# A nanobody on the strands of a cupin domain

The starting design is a 121-residue nanobody that sits against strands of a cupin type-2 domain-containing protein from Candidatus Thorarchaeota. Every structure and binding outcome here is a computed prediction, not a measurement.

Target sequence: MVRIYKAKDSERVSRAGYVANYVADLKFMRSLESCGVILVEISDIGKSSPHAHEHLEEVFIILSKMMIYINDTPYELDEGDVVIVQPGEEHSFETKNNQSGKIIALKFPNIKDDKVVKGKQNTS

Starting nanobody: QVQLVESGGGLVQAGGSLRLSCTASGYAVSILNMAWYRQAPGKERELVAAIFTSGYTIYADSVKGRFTISRDNTKNTVSLQMDSLKPEDTAVYYCNAVIFPRSTGEVQSFWGQGTQVTVSS

The predicted pose of the binder on its target:
Amino acid sequence: MVRIYKAKDSERVSRAGYVANYVADLKFMRSLESCGVILVEISDIGKSSPHAHEHLEEVFIILSKMMIYINDTPYELDEGDVVIVQPGEEHSFETKNNQSGKIIALKFPNIKDDKVVKGKQNTS
Amino acid sequence: QVQLVESGGGLVQAGGSLRLSCTASGYAVSILNMAWYRQAPGKERELVAAIFTSGYTIYADSVKGRFTISRDNTKNTVSLQMDSLKPEDTAVYYCNAVIFPRSTGEVQSFWGQGTQVTVSS
Repeated sequence: MVRIYKAKDSERVSRAGYVANYVADLKFMRSLESCGVILVEISDIGKSSPHAHEHLEEVFIILSKMMIYINDTPYELDEGDVVIVQPGEEHSFETKNNQSGKIIALKFPNIKDDKVVKGKQNTS
Repeated sequence: QVQLVESGGGLVQAGGSLRLSCTASGYAVSILNMAWYRQAPGKERELVAAIFTSGYTIYADSVKGRFTISRDNTKNTVSLQMDSLKPEDTAVYYCNAVIFPRSTGEVQSFWGQGTQVTVSS
């Protein structure tokens, strides 16, 4: 099940010289030995094609306002929000108001070529 | 528990208008992401319009400029004003509400029973 944590709801802790905003405590379904880190840049007219991952869990750290679609359901995201998707959950991003967008994506574990895209699974 | 009740469906001639209404109970509509979906016979259910807690709205390309989603916090309703209706707008229209508790982030989705909209040529 997808989880969405809004930065505005974080636990805010002031310390000497900085403020910490605790947005999410994430628990994963399995032991993790690796993590892939990806900086994603989305153009101001961009919408990514929907895809899912077969095995990995993916965390998105949102760096600008945007929309995410998860199994075709839209969610509004703001800077600092955290999303975690499970294997098999289709997702795509869309920019808002003709603005470019940035996301840090973290893959757990770091598996390349784990994407599943509609139309590539058409034979049994 | 969120319970959603749609109203306002019916039969209308092409070019006409209808206003759908969705009344929520159990939660204030101000804290819900609300949407209208539709499903025509033999087709997959598709998003028509959504309104988010921020007030931001989105529309399917096929309905932009013709449909308007709005929220009334006093009546605890979300409405879909449908103008310039076309036969291809014929479908069952469903109200959808989405919430996720701030502490867990777990997404919860609720659906109404649907209301039929039929547009005759």

Numbering runs sequentially along each chain, with no antibody scheme. The binder's CDR2 and framework residue L47 cover the target's M67, P74, Y75, E76 and K96. CDR3 runs along the target's N-terminal stretch, from V2 to D9, hydrogen-bonding to I4 and Y5. All edits are to the binder, each made on the running best.

## The CDR2 patch and the N-terminal strand

How does F52->M + F100->I rate as a change? It is predicted to be beneficial and becomes the running best. M52 keeps the target's P74 and E76 but leaves M67 and Y75, while I100 keeps I4 and trades K6 for Y75. The binder's Y37 and L47 gain hydrogen bonds to target D72, and Y37 another to T73. Slimmer side chains may let the framework settle closer.

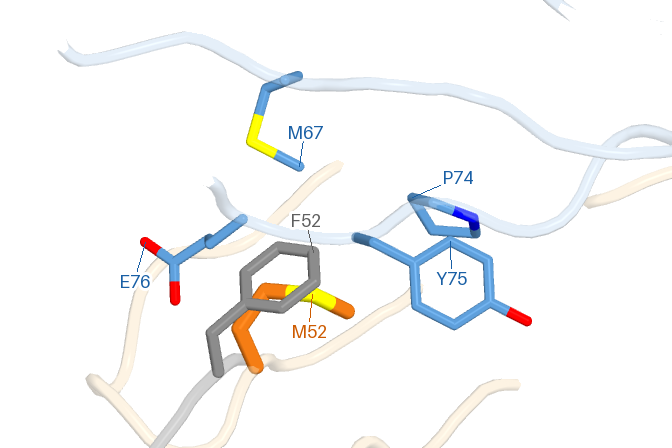
F52->M beside target M67, P74, Y75 and E76, with the old side chain gray, the new one orange and target residues blue. Each close-up shows one of several predicted models, with close polar atoms joined by dashes; the text counts only contacts that most of the models share.

Where does I58->T + E106->A rank against the running best? Far below it in predicted binding. I58 rested on target P74 and E106 on R3, but the variant finds no reliable placement. A more polar residue on the proline ring and a lost charge beside the arginine are both plausible causes.

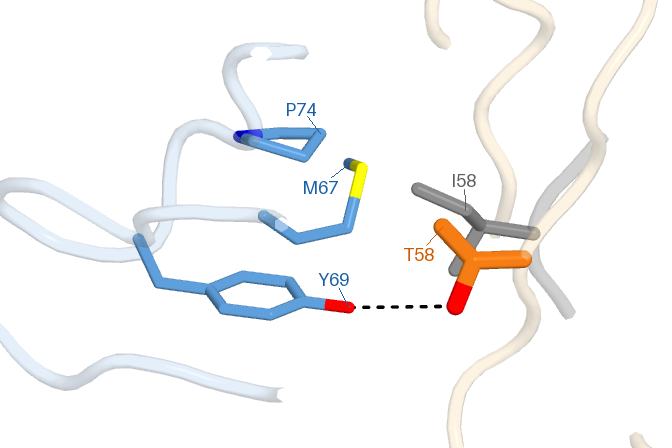
I58->T near target M67, Y69 and P74.

What is the net effect of I100->L + R102->K? Essentially none is predicted, so neither edit is kept. L100 holds target I4 and Y75 and adds K6. K102 still touches D9, though without arginine's salt bridge. Both positions seem to accept close chemical relatives.

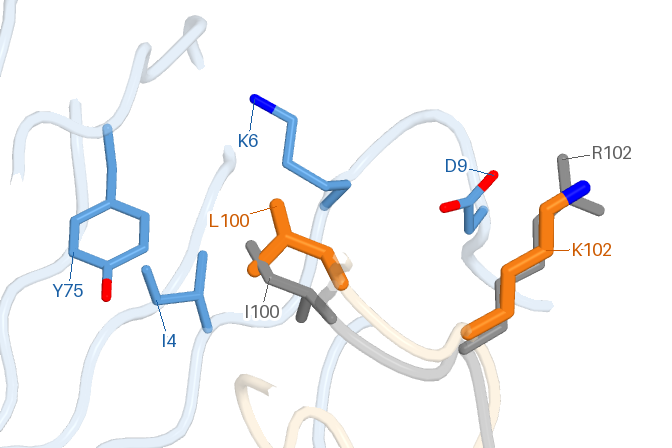
I100->L + R102->K with target I4, K6, D9 and Y75.

Which binds more strongly, S54->V + G105->F or the running best? The running best, by a wide predicted margin. The variant has no dependable pose. Valine lacks the hydroxyl that S54 offered target E76, and phenylalanine may crowd the place where G105 paired with the backbone of I4.

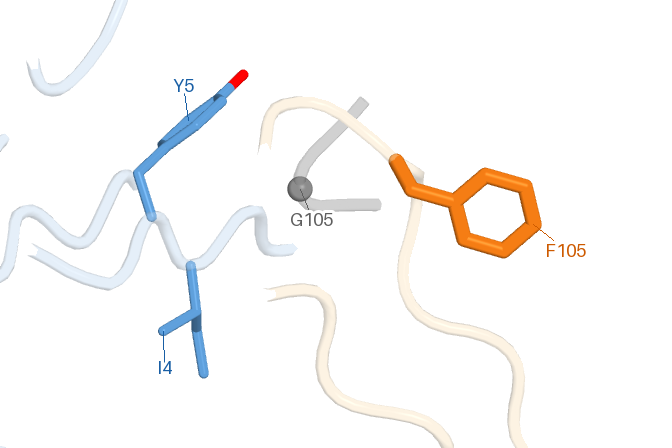
G105->F, laid onto the earlier design's pose, beside target I4 and Y5.

Does S54->T + E106->Y sacrifice binding strength? No, predicted strength is preserved, and the running best stays. Threonine keeps a hydroxyl and the hydrogen bond to target E76. Y106 lies against R3 and also reaches M1, suggesting that this position need not be acidic.

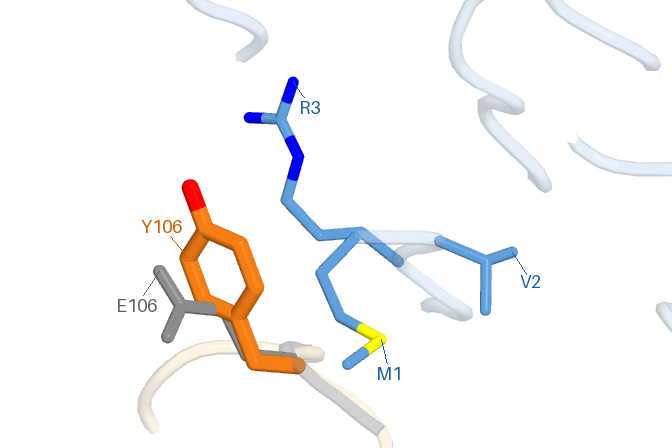
E106->Y beside target M1, V2 and R3.

Is I58->K + V107->I helpful or harmful? Very harmful, the prediction says. K58 leaves target P74 for a salt bridge with E94. I107 still covers V2, I4 and Y75, but without valine's backbone bond to V2. The framework's bonds to D72 also vanish, as does M52's contact with P74. One new charge pair apparently cannot replace that fit.

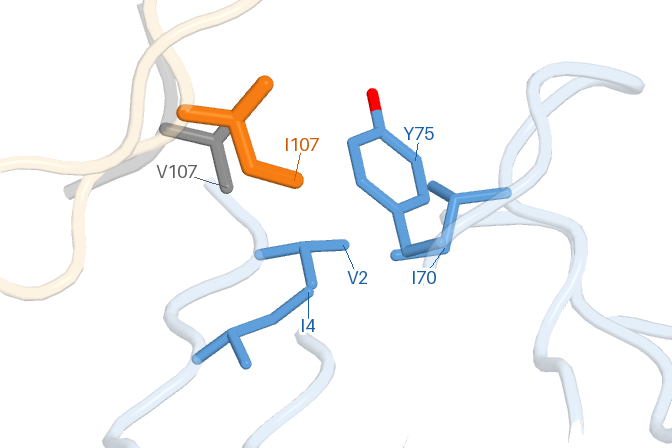
V107->I among target V2, I4, I70 and Y75.

How should M52->W + I100->L be ranked? Far below the running best, with no trustworthy pose predicted. M52 lay on target P74 and E76, and I100 on I4 and Y75. Leucine was tolerated at 100 in an earlier pairing, so suspicion falls on tryptophan's bulk, though it is not tested alone.

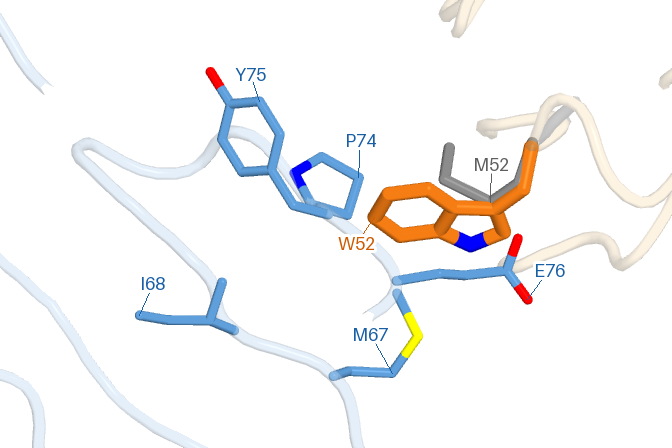
M52->W, laid onto the earlier design's pose, near target M67, P74, Y75 and E76.

What do I58->V + R102->K do to binding overall? They bring a predicted gain and form the new running best. V58 stays on target P74, K102 keeps the salt bridge with D9, and M52 reaches M67 again. Both edits trim a side chain while preserving its chemistry, but the contacts change too little to explain the gain.

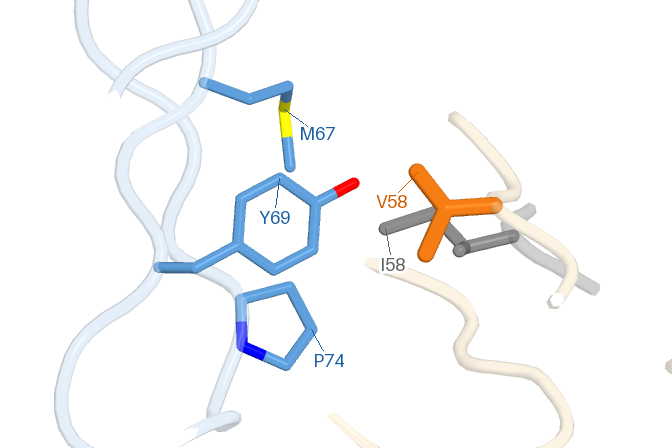
I58->V near target M67, Y69 and P74.

## The surroundings of target K96 and D9

Which is stronger, Y56->E + G105->R or the running best? The running best is predicted to be far stronger. E56 forms a salt bridge with target K96 but gives up tyrosine's contact with M67. R105 keeps the backbone bond to I4 and leans on Y5, yet the binder's T104 loses its bond to Y5 and V58 leaves P74. The arginine may be displacing the loop.

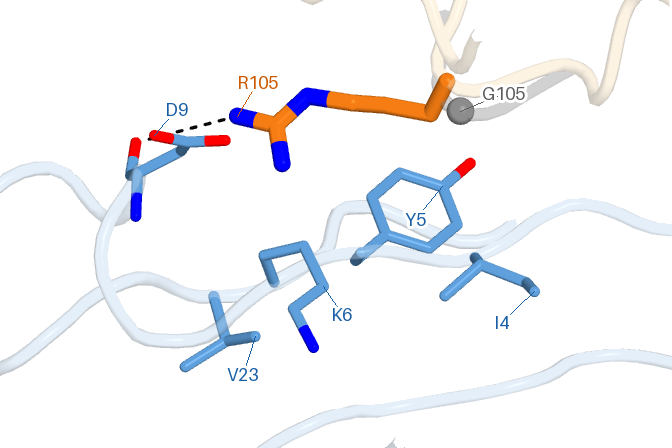
G105->R near target I4, Y5, K6, D9 and V23.

Does Y56->E + K102->N cost binding strength? Yes, predicted strength falls. E56 again pairs with target K96 in place of tyrosine's packing on M67 and K96. Neutral N102 touches D9 but cannot form a salt bridge, and V58 slides from P74 to Y69. Either lost packing or lost charge could be responsible.

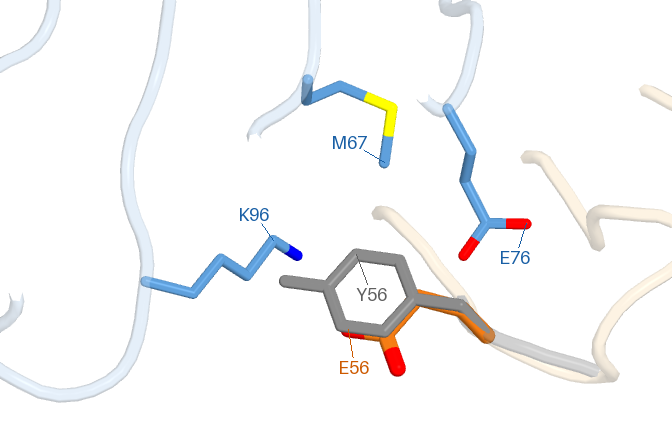
Y56->E near target M67, E76 and K96.

How would you rate P101->H + S103->R? It is predicted to be beneficial, and both edits join the running best. Neither old residue held the target steadily, nor does H101. R103 only grazes target Y5 and D9, while the binder's E106 leaves R3. These contacts do not explain the gain, although added positive charge near D9 or a change in loop flexibility might.

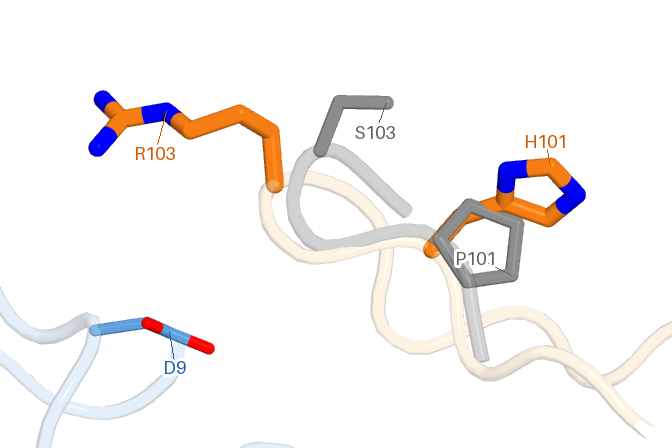
P101->H + S103->R near target D9.

Where does T104->S + Q108->E stand? Level with the running best in predicted binding, so it is set aside. S104 keeps the hydrogen bond to target Y5, which uses backbone and so need not depend on threonine's methyl group. Position 108 makes no lasting contact before or after.

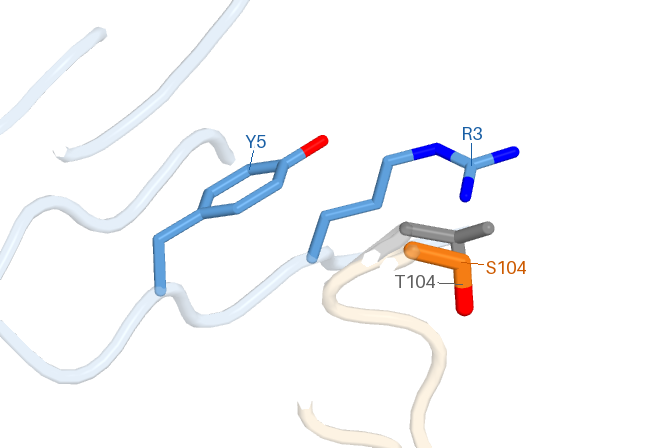
T104->S beside target R3 and Y5.

## The hydrophobic contacts and the CDR3 loop

What is the net result of M52->L + T104->L? A predicted loss. L104 retains the bond to target Y5. L52 touches M67 and E76 but loses methionine's contacts with P74 and Y75, and V58 moves from P74 to Y69. Branched leucine may follow this surface less well than flexible methionine, though L104 could contribute too.

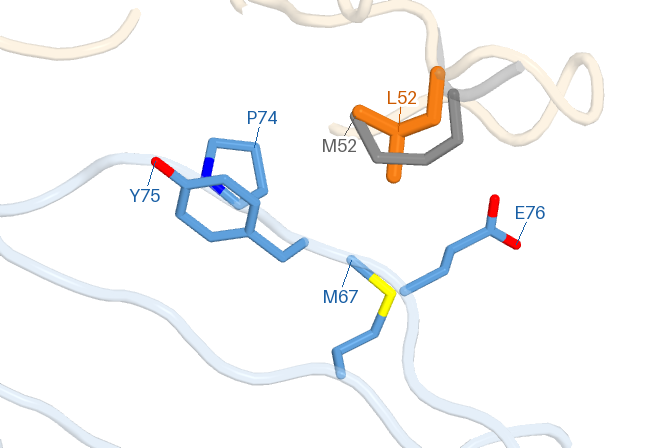
M52->L beside target M67, P74, Y75 and E76.

Which comes out ahead, I99->Y + S109->A or the running best? Neither, as their predicted binding looks equivalent, and the edits are dropped. Both positions lack steady target contact before and after, which probably explains their tolerance.

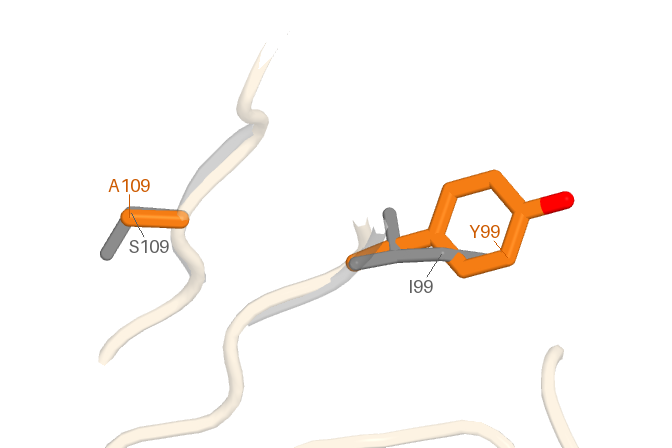
I99->Y + S109->A, with no target residue close enough to be drawn.

Is strength sacrificed by K102->R + T104->S? No, it is predicted to hold, and the running best is unchanged. R102 forms a salt bridge with target D9, which K102 only packs against in the current running best. S104 keeps the bond to Y5. Arginine and lysine look broadly interchangeable here.

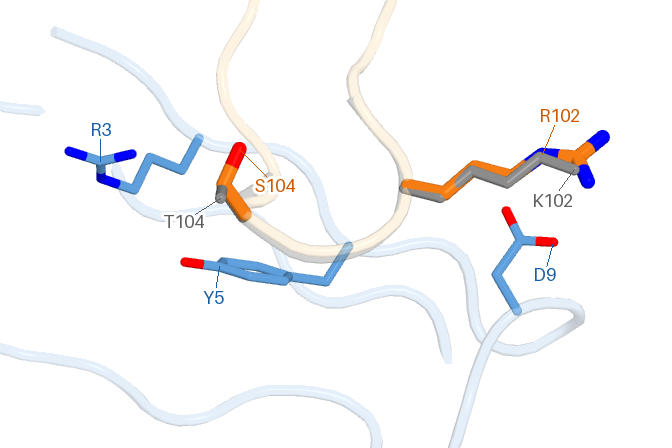
K102->R + T104->S with target R3, Y5 and D9.

Do I100->N + G105->D help or harm? They are predicted to do great harm. N100 exchanges packing on target I4 and Y75 for a hydrogen bond to I4's backbone. D105 touches Y5 but loses glycine's backbone pairing with I4. The pose shifts, parting the binder's T104 from Y5 and V107 from V2. Polar replacements here seem to pull CDR3 out of alignment.

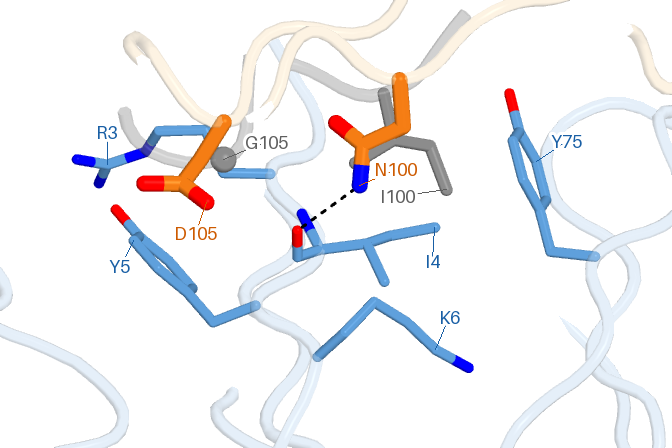
I100->N + G105->D near target R3, I4, Y5, K6 and Y75.

How does I100->L + R103->K compare with the running best? It is predicted to be about level and is not kept. L100 again adds target K6 to I4 and Y75. K103 skims Y5 and loses arginine's faint contact with D9. Preserving hydrophobicity at one position and charge at the other appears sufficient.

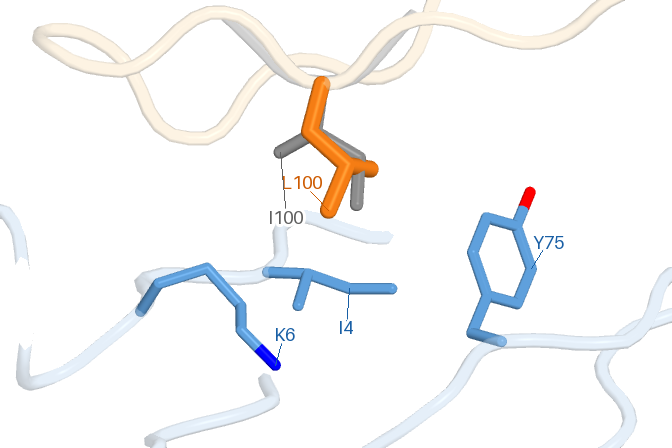
I100->L beside target I4, K6 and Y75.

What is the net effect of S54->R + I100->F? A large predicted loss, with no convincing pose. Long arginine replaces the small hydroxyl bonded to target E76, and a ring replaces isoleucine against I4 and Y75. The starting design could dock with F100, so poor fit of R54 is a plausible cause, despite its charge complementing E76.

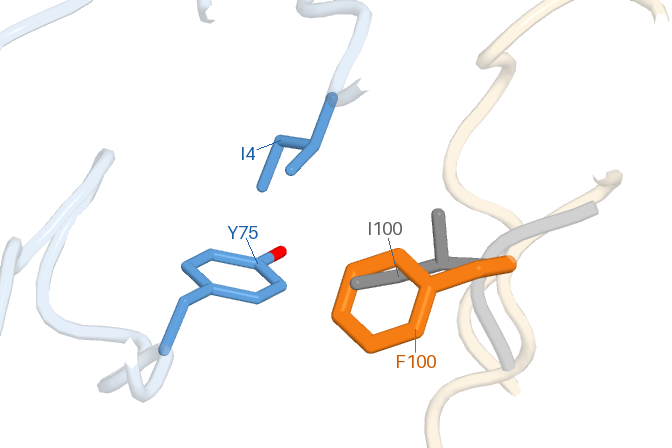
I100->F beside target I4 and Y75.

## What the target asks of a binder

The best design carries F52->M + I58->V + F100->I + P101->H + R102->K + S103->R. It is predicted to bind far better than the start, with a confidently modelled interface.

Final nanobody: QVQLVESGGGLVQAGGSLRLSCTASGYAVSILNMAWYRQAPGKERELVAAIMTSGYTVYADSVKGRFTISRDNTKNTVSLQMDSLKPEDTAVYYCNAVIIHKRTGEVQSFWGQGTQVTVSS

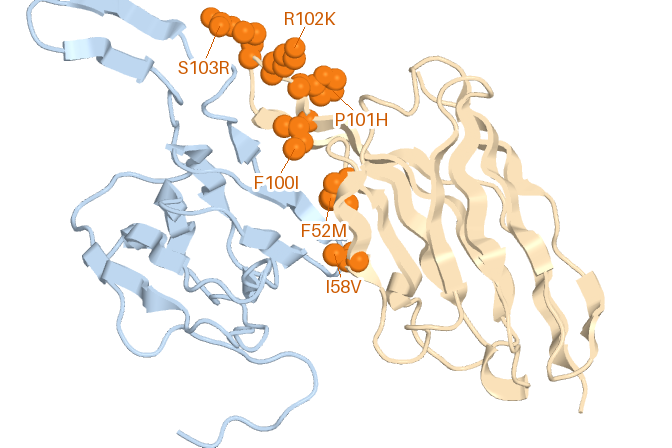
The whole final complex, with the target pale blue, the binder pale orange and side chains that differ from the start as orange spheres.

Because the edits came in pairs, individual preferences remain inferences. Over the target's M67 and P74 to E76, the predictions favor flexible methionine at binder position 52, a small hydroxyl at 54, tyrosine at 56 and a compact hydrophobe at 58. The framework completes this side, with Y37 and L47 bonding to target D72 and E44 pairing with target K118.

Along the N-terminal strand, they favor isoleucine or leucine at binder position 100 and valine at 107, covering target I4 and Y75, with V98 also on Y75. Glycine at 105 and threonine or serine at 104 support the backbone bonds to target I4 and Y5. Positive residues suit 102 and 103, near target D9, and the best design has histidine at 101.

The predictions argue against replacing G105, adding bulk at 52, removing the hydroxyl at 54, or making 58 or 100 polar. Designs that trade hydrophobic packing for a new salt bridge also fare poorly.